User: The target is the bacterial RNA-binding protein Hfq.

Target sequence: MSKGSQNNVQDVFLNIIRRDKVPVTIFLVNGVKLQGTVIAFDNFAVMLKNHVVQMIYKHAISTVMPSRTVQLYSAPDEEEGVPST

Starting minibinder: QSLQVILFFPDDGDETTFYYFSEEYIDAMDSDELRRLKKLARKLERSLIRRARKNGGSEDFIEFLRSLFRRVLDRIDRRLQ

Computed backbone of the complex, before any changes:
Amino acid sequence: MSKGSQNNVQDVFLNIIRRDKVPVTIFLVNGVKLQGTVIAFDNFAVMLKNHVVQMIYKHAISTVMPSRTVQLYSAPDEEEGVPST
Amino acid sequence: QSLQVILFFPDDGDETTFYYFSEEYIDAMDSDELRRLKKLARKLERSLIRRARKNGGSEDFIEFLRSLFRRVLDRIDRRLQ
């Protein structure tokens, strides 16, 4: 398992939750819990919207959990699934 | 409820290393991948807990982190049976 594959998944995940406005829970490194939707992000920060808009530096984030299952790999490519038994 | 979580590990630069865990991801792995993932998950759990303590995280948050990784590890172990 390579860190390269994990890095690619992070870009896909953040783009999907931003695009689809999936509500997320963000836990900060100190355990503070924030909830909202991601409206923007870059290499440094995530912009989270709830009753206000907050800029959250990525170094302060511990975990991000979506409120519903996010499908990271759309299935236009049949080779993602193993066809064998 | 289905497990899906992203873990954030910032480095010294502008980059952040992310780790993604989901039941779908675990279910798609072969045994060698699962064994490597198990080792990684245990390392990440220790790192996240250490960081949480360093940053003043409560014991409730520490237990949340332990519970999260318990679910990851249990799913991996079922797959390795």

All structures and outcomes here come from computation, not from experiment.

Would you expect L7F to make the binder stronger or weaker?

Advisor: Neither; predicted binding is comparable. In the binder's first strand, leucine and phenylalanine both rest against target T63, so the ring finds no new partner. Binder F18 loses contact with target K58, and binder F64 with target M65. The starting design remains the parent.

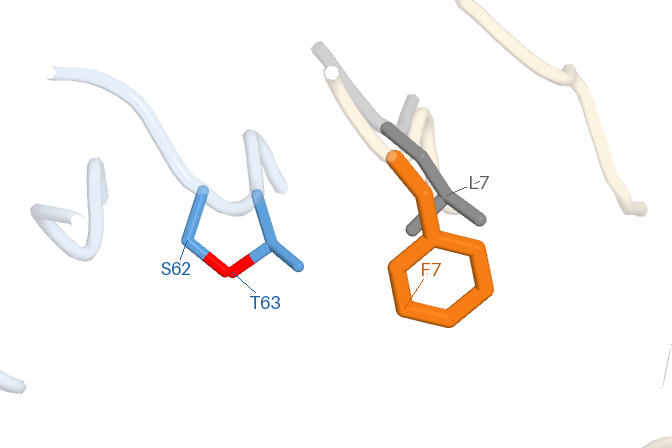
L7F beside target S62 and T63, with the old side chain in gray, the new one in orange and target residues in blue. The close-ups each come from a single predicted structure, whose polar contacts are dashed; only those that persist from model to model count as bonds in the text.

User: Explain what F18L+A52L does to binding.

Advisor: It greatly impairs predicted binding, and no reliable complex emerges. Binder F18, in the second strand, lies against target Q10 and K58 and makes a backbone hydrogen bond to that Q10. Binder A52, in the second helix, grazes target V29. Losing the ring or crowding the helix could each be responsible.

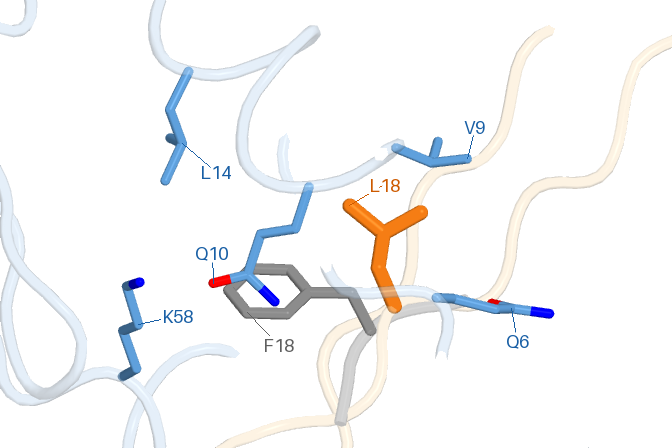
F18L with target Q6, V9, Q10, L14 and K58.

User: With I6L+Y25R, would binding suffer?

Advisor: No, it is predicted to improve, and this becomes the parent. In the first strand, binder L6 keeps isoleucine's contact with target F13 and its backbone hydrogen bond to target V64, and also reaches target Q10. In the first helix, binder Y25 touches target M1, whereas R25 has no lasting partner. Leucine's different branching may fit better, but neither mutation is tested alone.

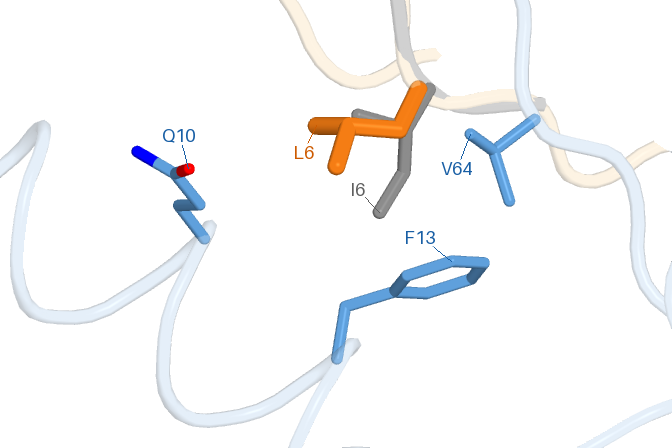
I6L with target Q10, F13 and V64.

User: I wonder whether E15K+L65K makes this a weaker binder.

Advisor: Yes, far weaker by prediction, with no dependable placement on the target. Binder E15, in a loop, forms a salt bridge with target K3, which lysine would replace with repulsion. Binder L65, in the third helix, only brushes target S62 and T63, so a charge there may instead disturb the binder's own packing.

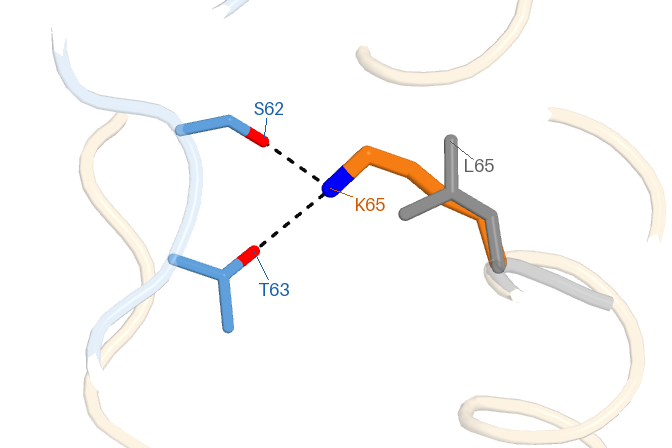
L65K near target S62 and T63.

User: Would you call the T16V variant stronger or weaker?

Advisor: Stronger, as modelled. In the second strand, binder T16 only skims target H59, while V16 settles against target K58. Binder F8 also gains contact with target S62. Valine swaps threonine's hydroxyl for a methyl, which probably suits the hydrocarbon stretch of the lysine side chain. T16V is carried forward.

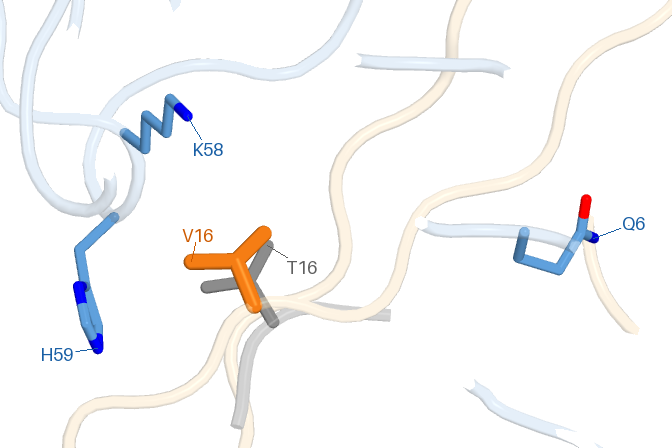
T16V with target Q6, K58 and H59.

User: What does Q1D+S2P do to binding?

Advisor: It impairs predicted binding, so the parent stays. In the binder's opening loop, Q1 leans on target R68 and hydrogen-bonds to target T69. D1 holds neither contact, perhaps because aspartate is too short, despite a charge that complements arginine. Binder P2, like the serine it replaces, hardly meets target T69.

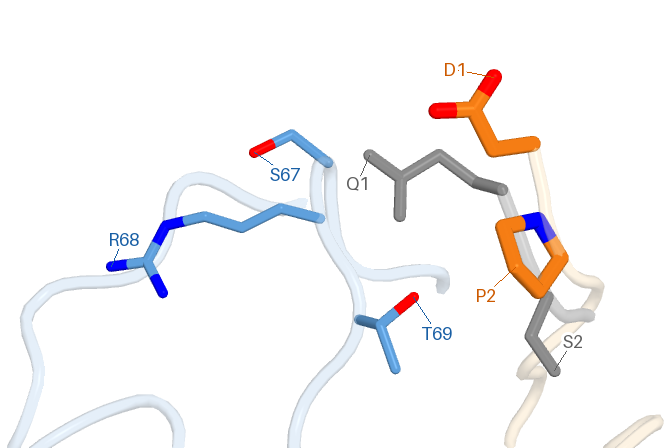
Q1D+S2P beside target S67, R68 and T69.

User: Would binding suffer with Y19L+R25Y?

Advisor: Yes, it is expected to suffer badly. Neither binder Y19, in the second strand, nor R25, in the first helix, has a consistent target partner. Both replacements reach target Q6, L19 by packing and Y25 by a hydrogen bond, but binder P10 loses target H59. The new contacts may come at the cost of a better fit elsewhere.

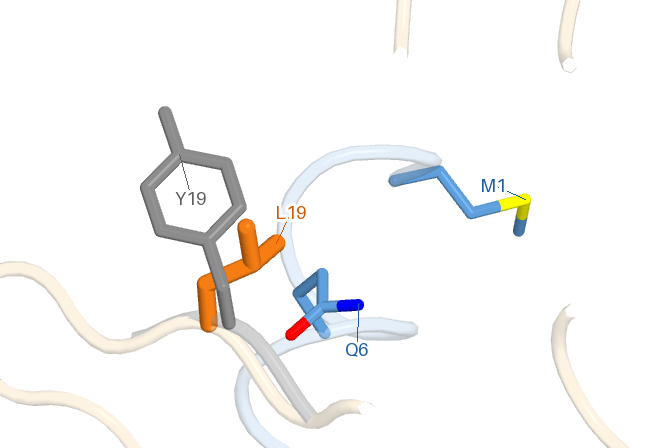
Y19L with target M1 and Q6.

User: Might you tell me whether V5Q+F61L weakens the binder?

Advisor: Yes, the prediction is much weaker, and the bound arrangement is uncertain. Binder V5, in the first strand, sits against target T63 and M65, while F61, in the binder's third helix, covers target F27, N30 and G31. A polar glutamine and a smaller leucine plausibly erode both patches, though their shares cannot be separated.

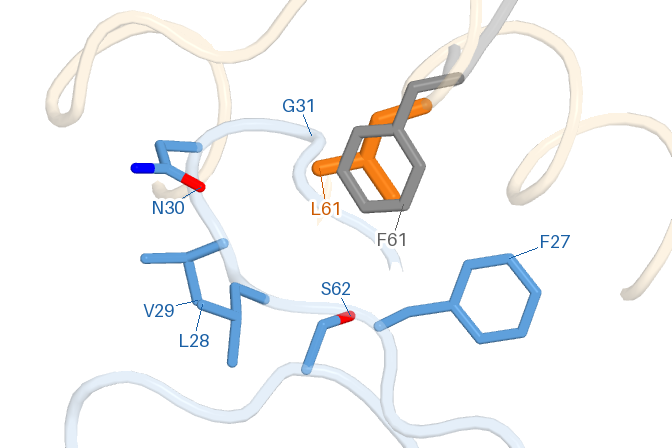
F61L with target F27, L28, V29, N30, G31 and S62.

User: Does A52M+G56S give a stronger or weaker binder?

Advisor: Far weaker, computationally, with no trustworthy complex to inspect. In the parent, binder A52 in the second helix and G56 in the following loop lightly touch target V29 and N30, respectively. Methionine may need too much room, or the loop may require a backbone shape that glycine adopts most easily.

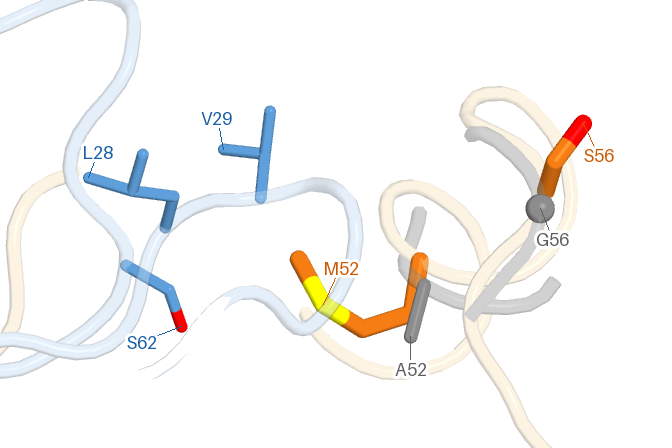
A52M+G56S near target L28, V29 and S62.

User: Explain how Y19F+L68K affects binding.

Advisor: It sharply impairs modelled binding. Binder position 19 lacks a stable target contact with either ring. In the third helix, binder K68 meets target M65 more fully than leucine does, but binder V16 and Y18's predecessor F18 both lose target K58. A charge beside nonpolar methionine may be costly, although the missing tyrosine hydroxyl could matter too.

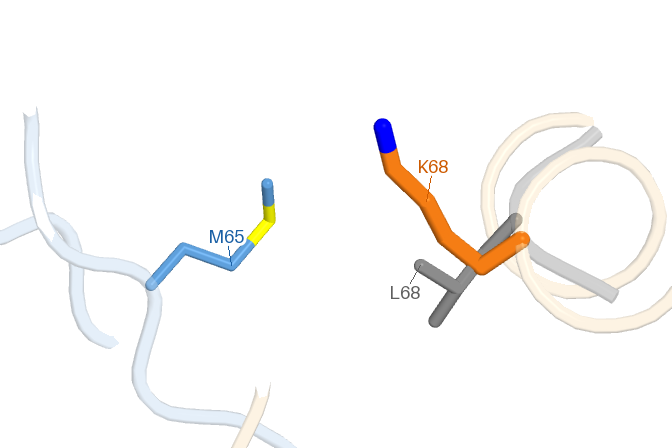
L68K beside target M65.

User: If L7F is made on the current parent, does binding suffer?

Advisor: Yes, predicted binding suffers. Binder position 7 still contacts target T63, and binder L68 gains target M65, but binder P10 comes away from target H59. The larger ring may subtly change how the first strand sits.

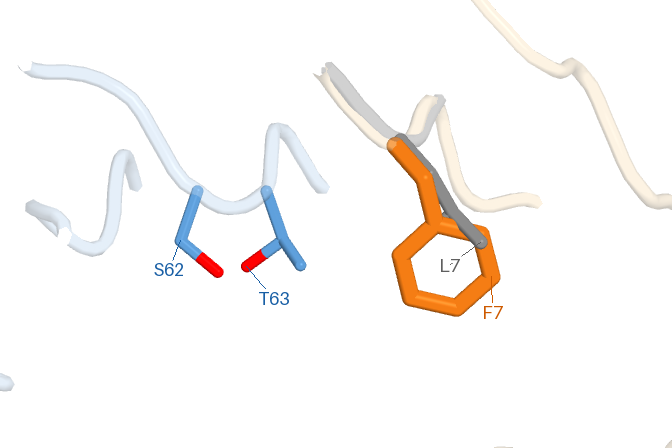
L7F with target S62 and T63.

User: I wonder if E15L+G57A makes the binder weaker.

Advisor: Yes, much weaker in the prediction. Both positions lie in binder loops. E15 here grazes target K3 and H59, and L15 grazes target S2 and H59. Binder A57 presses closer to target N30 than glycine does, while binder F61 loses that same residue. The added methyl may displace the ring, and removing a negative charge near target K3 may also hurt.

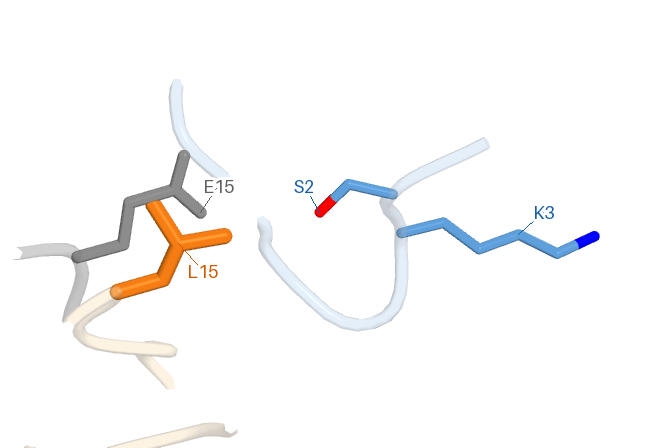
E15L near target S2 and K3.

User: With F18Y+D32R, is the result stronger or weaker?

Advisor: Far stronger by prediction, and it becomes the parent. Binder F18 lies against target Q10 and K58. Y18 keeps the Q10 contact, hydrogen-bonds to target K58 and makes a backbone hydrogen bond to target Q6. Binder D11 gains a backbone hydrogen bond to target H59, while binder F8 loses its packing against target S62. Position 32, in the binder's second helix, has no persistent target contact before or after. The tyrosine hydroxyl is a plausible explanation, but this step does not isolate it from the charge reversal.

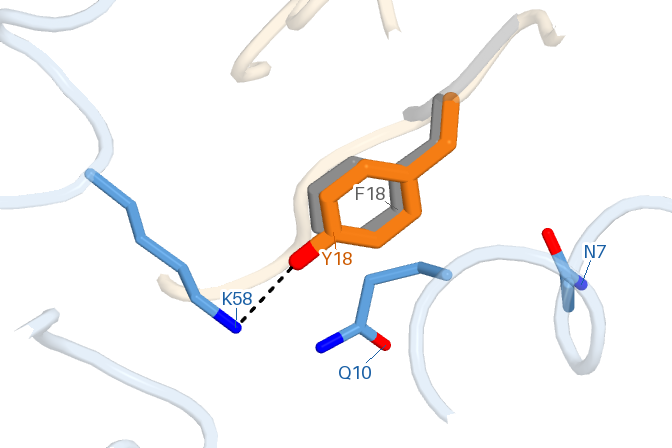
F18Y with target N7, Q10 and K58.

User: What does F8W do to binding?

Advisor: It severely impairs predicted binding. Binder F8, in the first strand, nestles among target K58, I61 and V64, with a backbone hydrogen bond to target S62. Tryptophan keeps all of these and adds target L14 and V46. The contacts do not explain the decline; the bigger ring may simply be too tight a fit.

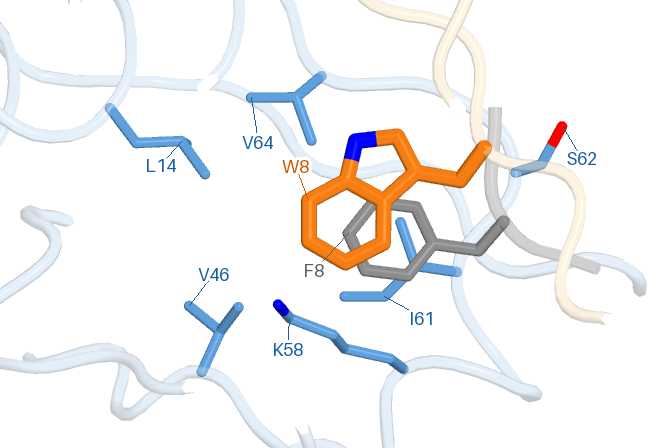
F8W among target L14, V46, K58, I61, S62 and V64.

User: Would T17Q cause binding to suffer?

Advisor: Yes, heavily, as computed. Neither residue at this second-strand position engages the target consistently, yet the binder shifts. Binder V16 picks up target H59, while binder P10 loses its contact with that histidine and D11 and G13 lose their backbone hydrogen bonds to it. The harm therefore seems indirect.

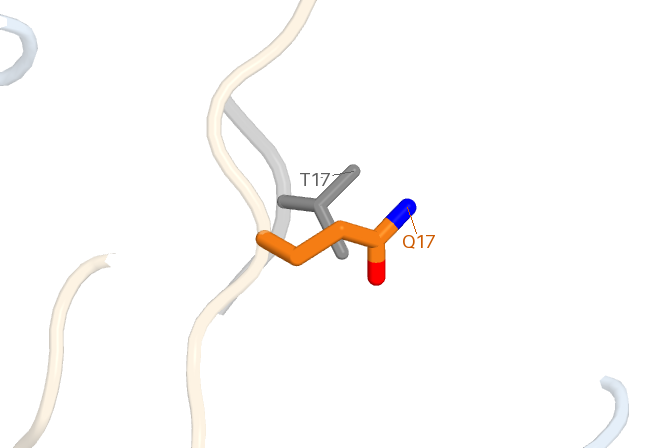
T17Q, with no target residue close enough to be drawn.

User: Could you tell me whether D14L+L68G weakens the binder?

Advisor: Yes, it is predicted to be far weaker, with no convincing bound structure. Binder D14, in the loop between the strands, rests on target F44, and binder L68 just reaches target M65. Leucine might reshape the loop, while glycine could destabilize the third helix.

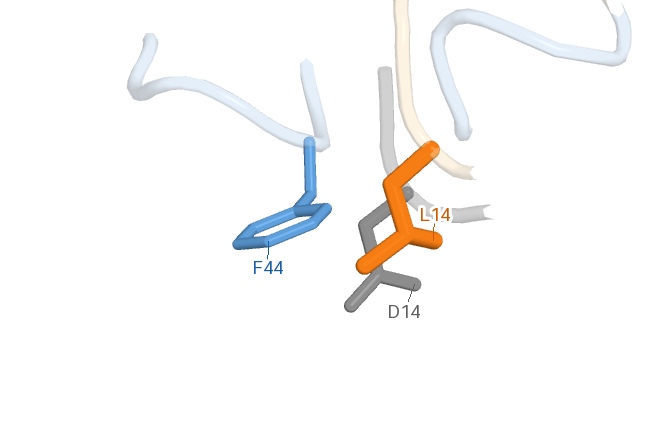
D14L beside target F44.

User: Would you call L7F+E63D stronger or weaker?

Advisor: Much weaker, as modelled. Binder F7 retains target T63, and position 63 in the binder's third helix has no regular partner with either acid. Binder L68 gains target M65, but binder D11 and G13 lose their backbone hydrogen bonds to target H59, which may be the greater cost.

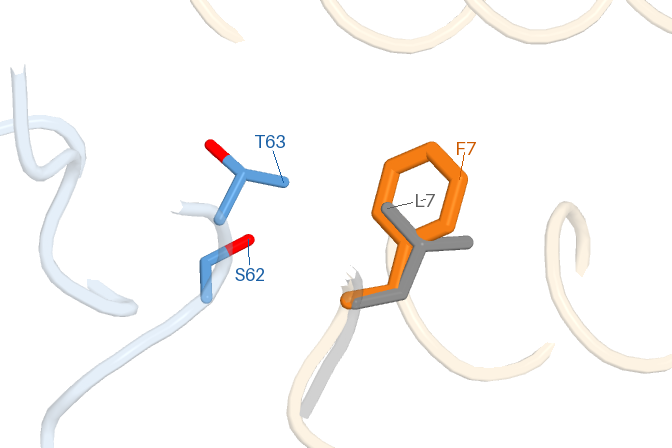
L7F next to target S62 and T63.

User: Explain what L7F alone does to this parent.

Advisor: It greatly impairs predicted binding, so the damage does not require E63D. Again target T63 stays in contact and binder L68 gains target M65, while binder P10, D11 and G13 all let go of target H59. L7F may cost more here than in earlier parents because there is more of a hold on that histidine to lose.

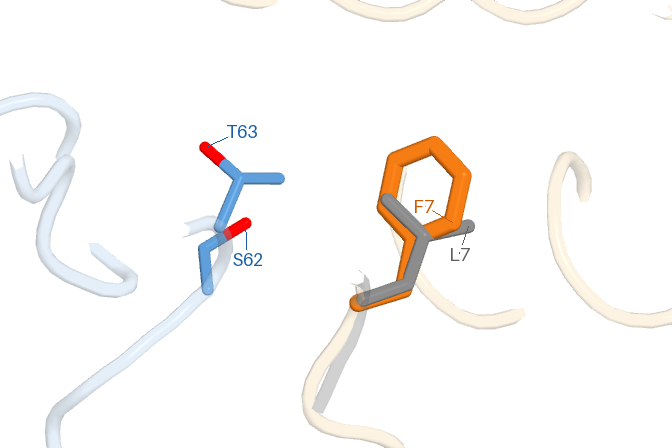
L7F alongside target S62 and T63.

User: Which design is best overall?

Advisor: The one carrying I6L+T16V+F18Y+Y25R+D32R. Its predicted binding is far better than the starting design's, and its interface is modelled with confidence.

Final sequence: QSLQVLLFFPDDGDEVTYYYFSEERIDAMDSRELRRLKKLARKLERSLIRRARKNGGSEDFIEFLRSLFRRVLDRIDRRLQ

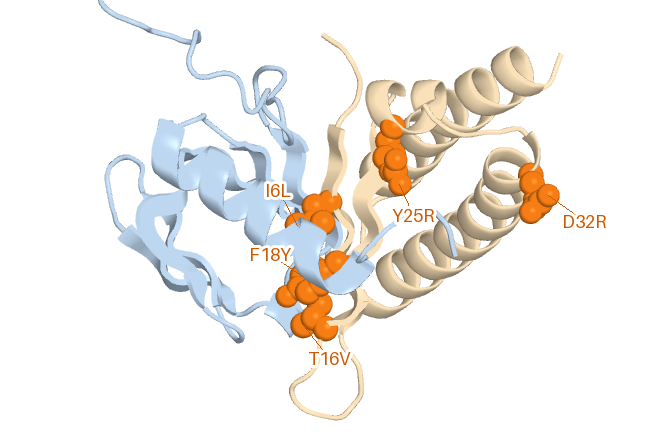
The whole final complex, with the target in pale blue, the binder in pale orange and side chains that differ from the start as orange spheres.

User: What does this target want from a binder?

Advisor: The predictions favor a binder strand that pairs with the target's backbone, L6 with target V64 and F8 with target S62. Its side chains are mostly nonpolar and not oversized: V5 against target T63 and M65, L6 against target Q10, F13 and L14, L7 against target T63, and F8 among target K58, I61 and V64. Polar binder Q4 adds a hydrogen bond to the backbone of target V70.

They also favor a binder turn that holds target H59 through P10, D11 and G13. In the second strand, small nonpolar V16 and hydrogen-bonding aromatic Y18 share target K58, while binder Y20 covers target V9, F13 and L72. From the binder's helices, aromatic F61 and F64 meet target F27, and R51 and N55 meet target V29.

The predictions disfavor larger rings at binder positions 7 and 8, and glutamine at 17. Paired mutations suggest, less certainly, keeping the binder's rings at 18 and 61, small residues at 52, 56 and 57, glutamate at 15 and leucines at 65 and 68. Extra contacts appear to be a poor trade when they loosen the hold on target K58 or H59.